Designing a minibinder for bacterial 8-oxo-dGTP diphosphatase

The target is a bacterial 8-oxo-dGTP diphosphatase, with this sequence: MARAYARRVPYAPVLTTLAYVVRDGQVLMCHRIARDTDEQYGKWNGLGGKLEQSEDAAAGIIRELAEEAGIVPTAMTLRGTLNWPGFSGPDGHVFGLVFLVTAFEGEPPQRNVEGELRWVPLEDLMDLDMWEGDRHFLPLLFDDDPRPFHAVIPYAAGRPTGVTVTRL

The starting minibinder is: DDDDDAGFSDREYKTFLALFELLAAGGVKLSITYRNPRHTVTATILSDDPDNPEFELDVQANPGSPATEEDVERVRRRARRDLAKILQ

Backbone model:
């Protein structure tokens, strides 16, 4: 009786938050150059990180923005959700909640513990050397549709094997 | 607009094309699906040969959509043309 349903293994991805902070047609990006042992060394990211046990996604991204960029968001929306099965290998799954921040208090420093913070024009984002998992959703992030996106981007061998996007 | 009975708005279509272009450059067989309440559009890249790209396109009205077969076929024809152009 109990054995049958106990054989189902729940999907258990690493939960992450991402924020893209926009000001005057530019996005605040982190150039990861603090440590050459970083898996993402030399790559450009939005801000964010892993969700902590006691946090909802909003609390998590507010903490990450304070820690990484010294800012407090004052206008922020959930831009979408992303599921990356296999992103970190066959059993390495990531699920992310993506926020767009359009107003904030504070001024980002030029550097943080991960590297340099720079304002990059929106039109130049596709030219940045970004981690594959970030690059593959940029068309969803800044399109002119105000609805949140919901997407699955499965990975094998470091490459996407498909993209499924839902908008309601 | 987004509530058009023909059902796949220009903004959604533009996003679908951008996803296709980005992922098709990877040179692997994959599927890109965009779903809204009225339609599901899937493009599947069938060839891993960059000199001879092939794709398949499936456009469906979702259950309960008021879209007609003619509406769906119009979307399918437009998409087939534009996706082929991206692969050229």
């Amino acid at each position: 009786m109990a054995r049958a349903y106990a054989r189902r293994v729940p999907y258990a991805p690493v939960l992450t938050t991402l924020a893209y902070v926009v000001r005057d047609g530019q996005v605040l990006m982190c150039h990861r150059i603090a440590r050459d042992t970083d898996e993402q060394y030399g790559k450009w990211n939005g801000l964010g990180g892993k969700l902590e046990q006691s946090e909802d996604a909003a609390a998590g991204i507010i903490r990450e923005l304070a820690e990484e960029a010294g800012i407090v968001p004052t206008a922020m929306t959930l831009r979408g959700t992303l599921n990356w099965p296999g992103f970190s290998g066959p059993d390495g799954h990531v699920f992310g909640l993506v926020f767009l921040v359009t107003a904030f208090e504070g001024e980002p420093p030029q550097r943080n513990v991960e590297g340099e913070l720079r304002w990059v024009p929106l039109e130049d984002l596709m030219d940045l050397d970004m981690w594959e998992g970030d690059r593959h959703f940029l068309p969803l992030l800044f399109d002119d549709d105000p609805r949140p996106f919901h997407a699955v981007i499965p990975y094998a061998a470091g490459r996407p094997t498909g993209v499924t996007v839902t908008r309601l | 607009d987004d509530d058009d009975d023909a059902g796949f708005s220009d903004r959604e279509y533009k996003t679908f094309l951008a996803l296709f272009e980005l992922l098709a450059a990877g040179g692997v067989k994959l599927s890109i699906t965009y779903r809204n309440p009225r339609h599901t559009v899937t493009a599947t890249i069938l060839s891993d040969d960059p000199d001879n790209p092939e794709f398949e396109l499936d456009v469906q009205a979702n259950p309960g959509s008021p879209a007609t077969e003619e509406d769906v076929e119009r979307v399918r024809r437009r998409a087939r043309r534009d996706l082929a152009k991206i692969l050229q």

All structures and binding effects described here are computed predictions, not experimental measurements.

What does Y34I do to the starting design, our first reference? The mutant is expected to be a much weaker binder. Y34, on the binder's first strand, rests against target V165 and hydrogen bonds to target R167. With isoleucine, the model cannot place the binder reliably. A short, branched side chain probably cannot cover the same surface as the ring, and it offers no hydrogen bond.

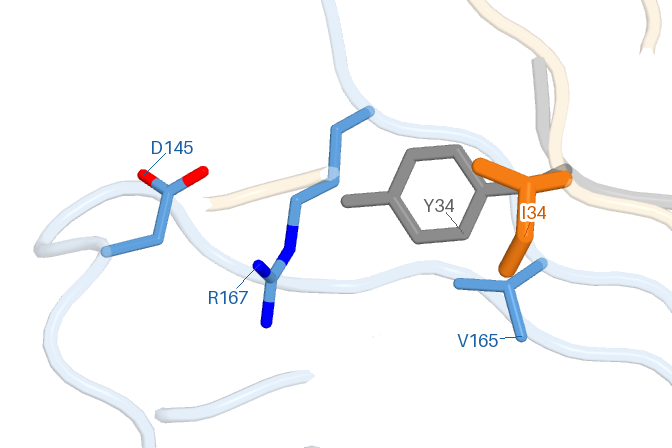
Y34I near target D145, V165 and R167, with the old side chain in gray, the new one in orange and target residues in blue. Here and below, any dashes link polar atoms that lie close in one sampled model; only those that persist from model to model count as bonds in the text.

How does L22V, in the binder's first helix, fare? It outperforms the reference in silico. Leucine touches target M126, R135 and P139, while valine keeps R135 and P139 and lets go of M126. The smaller side chain may let the binder's helix settle more comfortably against the target's. This mutant becomes the reference.

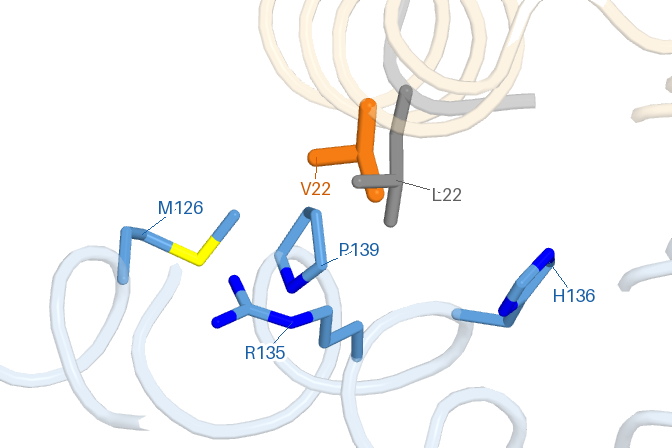
L22V with target M126, R135, H136 and P139.

What about Y34M? This change is expected to reduce affinity. Methionine still lies against target V165, but the hydrogen bond to R167 is gone. Together with the isoleucine result, this suggests that being hydrophobic is not enough here: the ring, its hydroxyl or both may matter. Tyrosine stays.

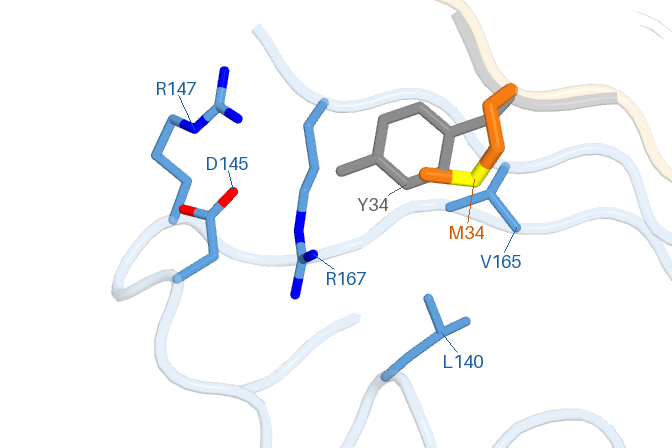
Y34M among target L140, D145, R147, V165 and R167.

What happens with L30M+I32V? The pair is predicted to stabilize the complex. In the loop before the binder's first strand, L30 touches target T161, and the longer, flexible methionine reaches P160 as well. Within the strand, I32 only grazes target V163, whereas valine sits against it. Either change could account for the gain, and both enter the reference.

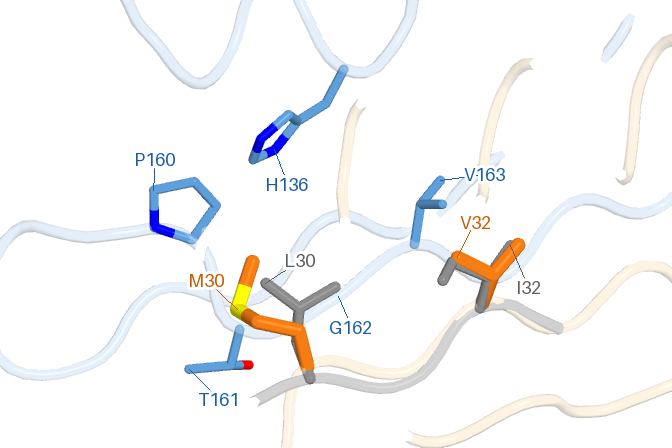
L30M+I32V beside target H136, P160, T161, G162 and V163.

How does L19M+R35D compare? The mutant underperforms in silico and is set aside. L19, in the binder's first helix, covers a hydrophobic patch of target P139, L140 and V163. Binder R35 pairs its backbone with target V165 and R167, and both touches and hydrogen bonds to T166. The mutant docks differently, and neither new residue holds a lasting contact. Aspartate is a poor strand former and may loosen the pairing, but methionine could also be responsible.

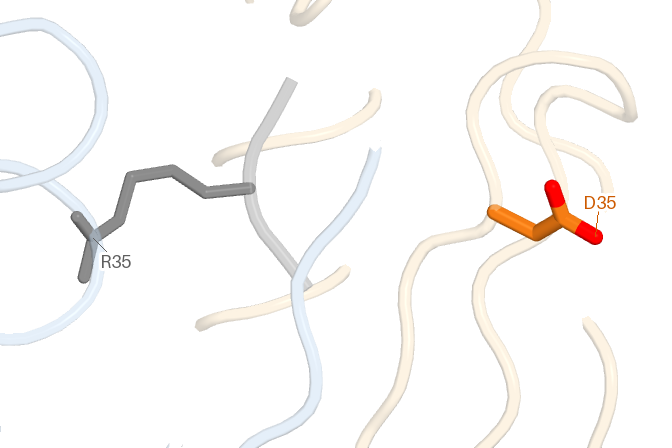
R35D, with the old binder laid onto the new pose and no target residue close enough to draw.

And L19Y+R35S, at the same positions? This pair is predicted to destabilize the complex severely, so the reference stands. No dependable binding arrangement emerges. Tyrosine may be too bulky for the patch that binder L19 covers, and serine has much less side chain to lay across target T166. The two effects cannot be separated.

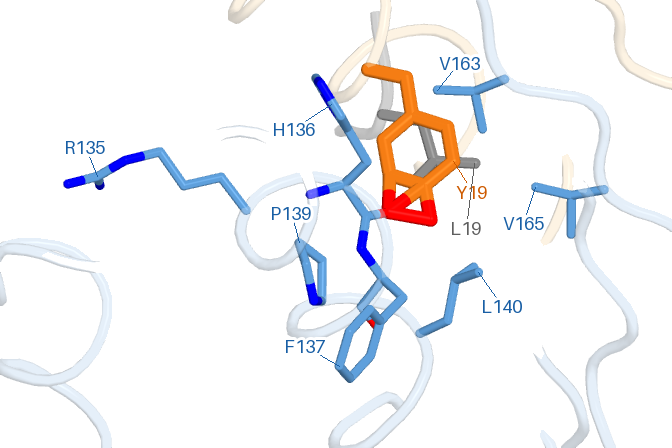
L19Y amid target R135, H136, F137, P139, L140, V163 and V165.

What if V22L puts leucine back in the binder's helix? The result is expected to be a weaker binder. Valine now nestles against target R135 and H136, while leucine meets M126 and P139 instead. This agrees with the earlier comparison and supports the idea that the compact side chain fits the target's helix better. Valine is retained.

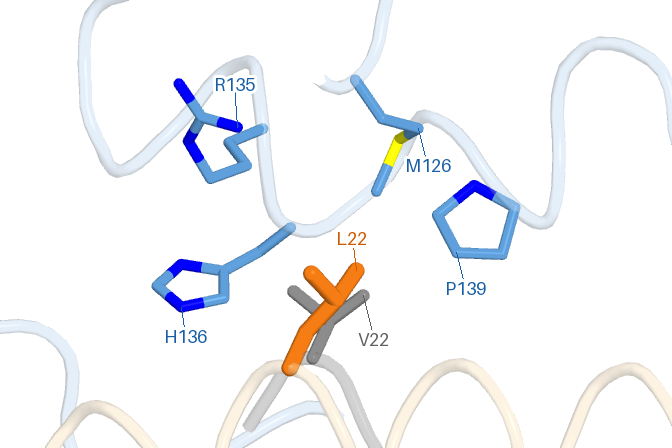
V22L with target M126, R135, H136 and P139.

What comes of R11P+K29N? The mutant underperforms badly in silico and is dropped. R11, near the start of the binder's first helix, forms a salt bridge with target D144 and leans on D145, while binder loop residue K29 just brushes target T161. The model finds no convincing placement for the mutant. Proline removes the charge and constrains the backbone beside this acidic target loop, though a part for K29N cannot be excluded.

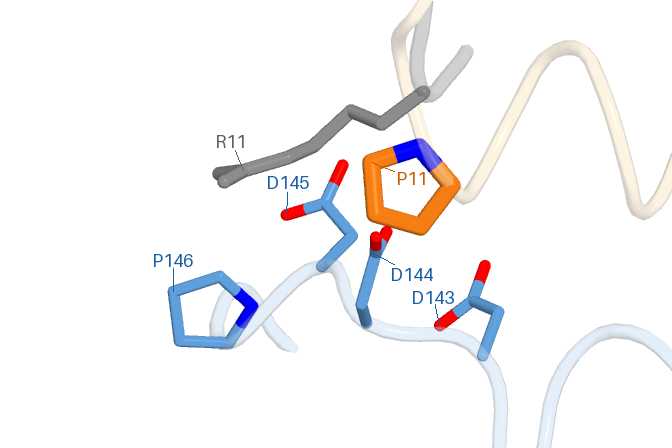
R11P near target D143, D144, D145 and P146, with the mutant laid onto the earlier design's pose.

What is the effect of V28Q, in the loop after the binder's first helix? It is expected to enhance affinity. Valine has no lasting partner on the target, but the longer, polar glutamine hydrogen bonds to R159. Nearby, binder M30 gains contact with target H136 and G162, while binder S31 loses a backbone hydrogen bond to T161. The new polar link and the better seated methionine plausibly outweigh that loss. The mutant takes over as the reference.

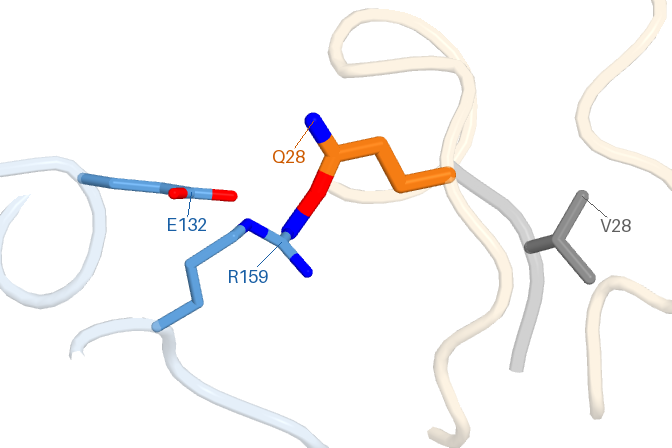
V28Q with target E132 and R159, the old binder laid onto the new pose.

Does D10N matter? It is predicted to destabilize the complex, and is not kept. Neither residue engages the target steadily, and the mutant even gains a salt bridge from binder K14 to target D144 and a contact from binder L23 to target V163. The contacts do not explain the result. One possibility is that a negative charge helps stabilize the start of the binder's helix.

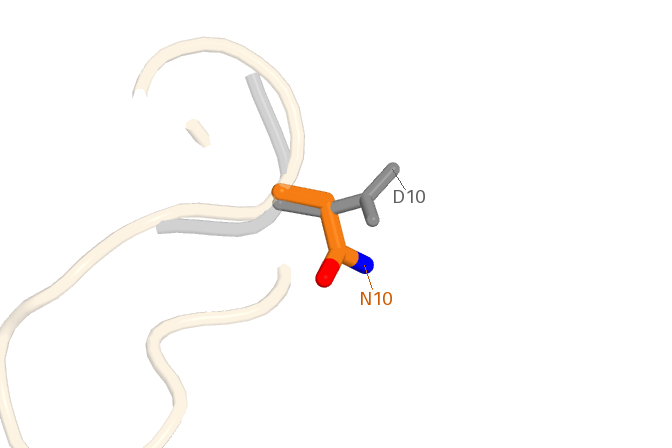
D10N, with no target residue close enough to draw.

Where does E12L+V32A lead? A far weaker binder is expected, leaving the reference in place. E12, in the binder's first helix, forms a salt bridge with target R147, and binder V32 lightly touches target V163. The modelled complex no longer settles into a trustworthy arrangement. Leucine cannot pair with arginine's charge, and alanine favors a strand less than valine does, so either could contribute.

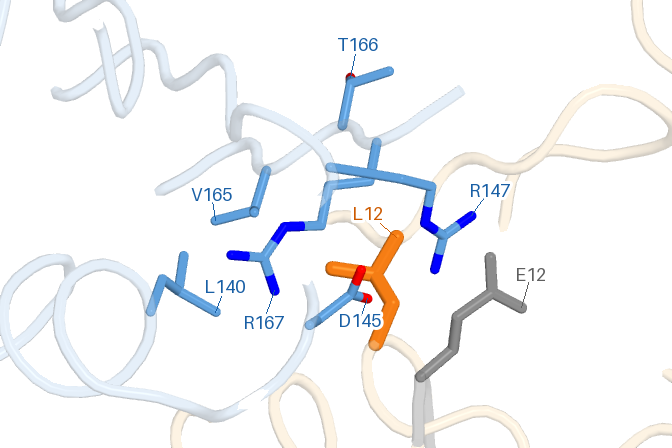
E12L among target L140, D145, R147, V165, T166 and R167.

How does E12D+A18S+Y34F turn out? It outperforms the reference in silico, and all three changes are carried forward. The shorter aspartate preserves the salt bridge to target R147. In the same binder helix, A18 lay against target P139, while serine only skims L140. Phenylalanine rests on target V165 and R167, as tyrosine did in the preceding reference, suggesting that the ring matters more than the hydroxyl.

The binder's helix also rearranges its contacts. R11 reaches target P146, T15 trades its hydrogen bond to target D143 for one to R167 and touches L140, and L19 leaves target P139 and L140. No single change can be credited with the gain.

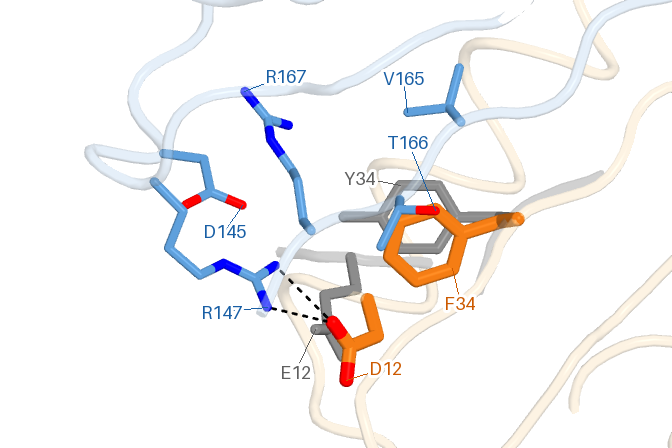
Y34F and E12D with target D145, R147, V165, T166 and R167.

What does D12W do alone? It is expected to reduce affinity sharply, so aspartate stays. A large neutral ring replaces the binder's partner for target R147, and the model loses any reliable docking. Lost charge, added bulk or both may be the cause. A need for an acid here would fit all four residues seen at this position.

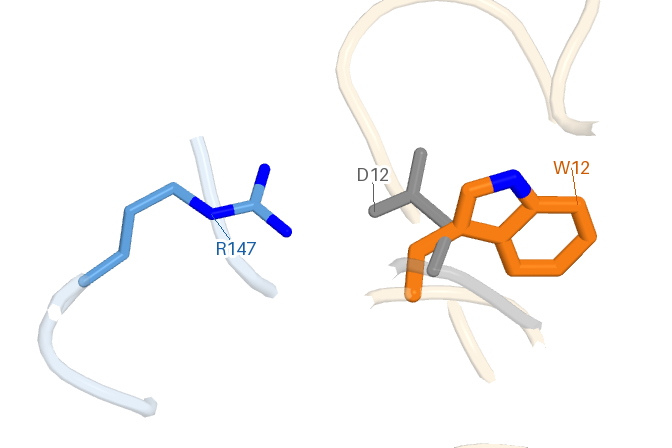
D12W beside target R147.

What about R11A+Y13F? The mutant performs about as well as the reference in silico and is not adopted. Binder R11, which now rests on target D145 and P146, gives way to an alanine that only grazes D145 and R147. Binder position 13, in the same helix, has no regular target contact with either ring. Arginine thus seems dispensable here, hinting that the earlier R11P+K29N result owed more to proline or K29N than to lost charge.

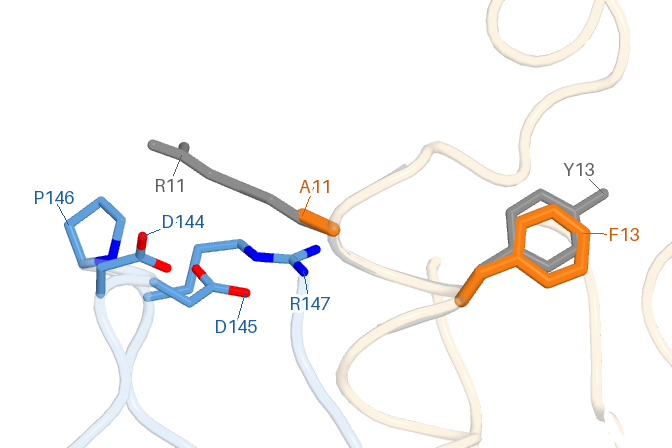
R11A+Y13F near target D144, D145, P146 and R147.

How does D12W+T33E+F34V behave? It is predicted to destabilize the complex greatly, and no credible docking is found. Besides removing the salt bridge to target R147, it alters the binder's strand, where T33 pairs its backbone with target V163 and V165 and touches T164, and F34 covers V165 and R167. Since D12W alone has a similarly large effect, little can be concluded about the other two changes. None is kept.

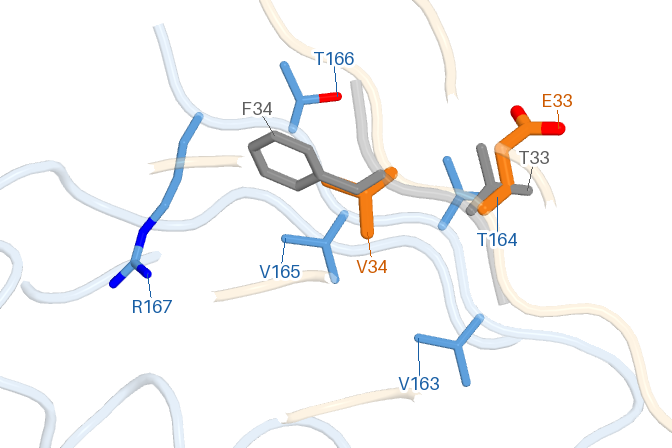
T33E and F34V along target V163, T164, V165, T166 and R167, with the mutant laid onto the earlier design's pose.

What follows from M30F+V32T+R35K? The mutant underperforms by a wide margin in silico and is discarded. Phenylalanine keeps methionine's contacts with target H136, T161 and G162 and adds P160 and V163. Threonine sits closer against V163 than valine did. Lysine preserves the backbone pairing and the T166 contact and adds T164, while binder L19 regains target L140. These contacts do not account for the drop. A rigid ring might crowd the site, or threonine might bury a polar group.

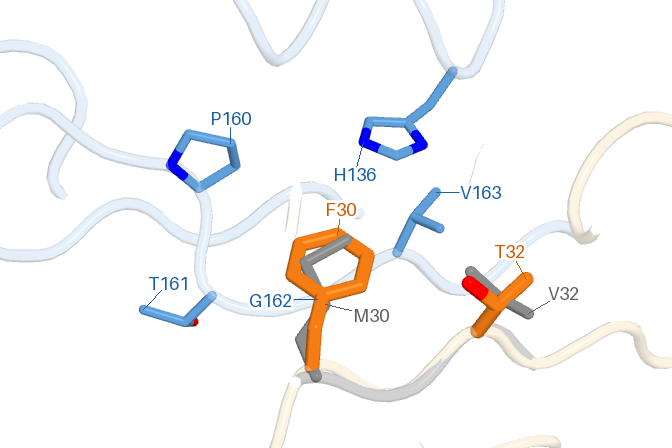
M30F and V32T beside target H136, P160, T161, G162 and V163.

Does A24L+D48E make a difference? Predicted affinity is essentially unchanged, and the reference is kept. Neither position 24, in the binder's first helix, nor position 48, in a binder loop, engages the target before or after. Binder Q28 gains a hydrogen bond to the backbone of target P160, with no evident benefit.

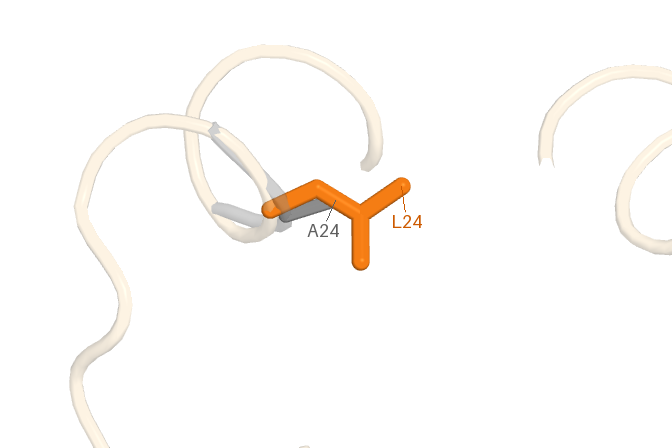
A24L, with no target residue close enough to draw.

And S9T+Y13F+R77A? This mutant is expected to bind about as well as the reference, which it does not replace. The changes lie in the binder's opening loop, first helix and second helix, all without lasting target contact in either form, which probably explains the tolerance. Binder V32 sits closer against target V163, to no apparent effect.

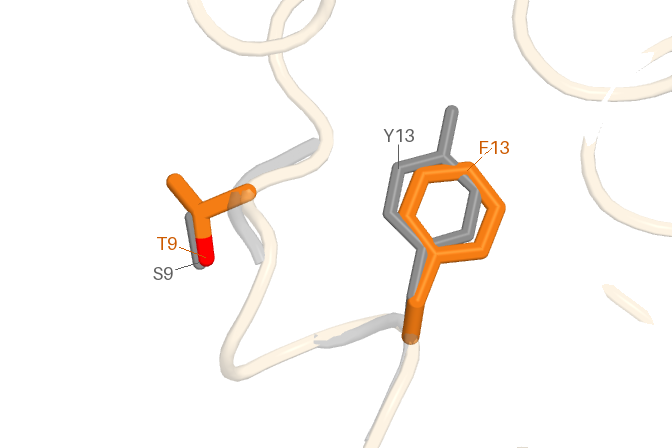
S9T and Y13F, with no target residue close enough to draw.

The best design overall carries E12D+A18S+L22V+V28Q+L30M+I32V+Y34F. It far outperforms the starting design in silico, and its interface is modelled with confidence. Its sequence is: DDDDDAGFSDRDYKTFLSLFEVLAAGGQKMSVTFRNPRHTVTATILSDDPDNPEFELDVQANPGSPATEEDVERVRRRARRDLAKILQ

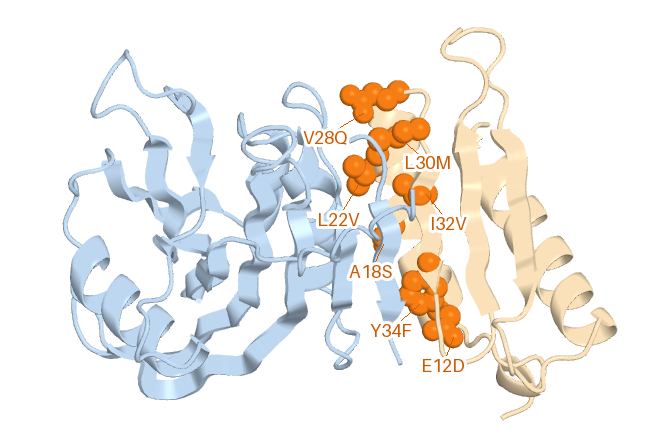
The whole final complex, with the target in pale blue, the binder in pale orange and side chains that differ from the start as orange spheres.

What, then, does this target want? The predictions favor a binder strand whose backbone, at S31, T33 and R35, pairs with the target strand from V163 to R167. They favor an aromatic ring at binder position 34, over target V165 and R167, rather than isoleucine or methionine. Alongside the strand, the binder's helix does best with an acid at 12 facing target R147 and a compact valine at 22 against R135 and H136. In the final model, binder K14 also pairs with target D144, T15 hydrogen bonds to R167, and L19 rests on V165.

In the binder's connecting loop, the predictions favor a polar glutamine at 28, which ends up hydrogen bonding to target E132. Flexible methionine at 30, against target H136, T161 and G162, is favored together with valine at 32.

The predictions argue against tryptophan at binder position 12, leucine at 22 and asparagine at 10. Proline at 11 and replacements for L19 or R35 also call for caution, though they were tried only in combinations. Extra contacts alone are a poor guide: the favored designs preserve the strand pairing and match each side chain's size and charge to its site.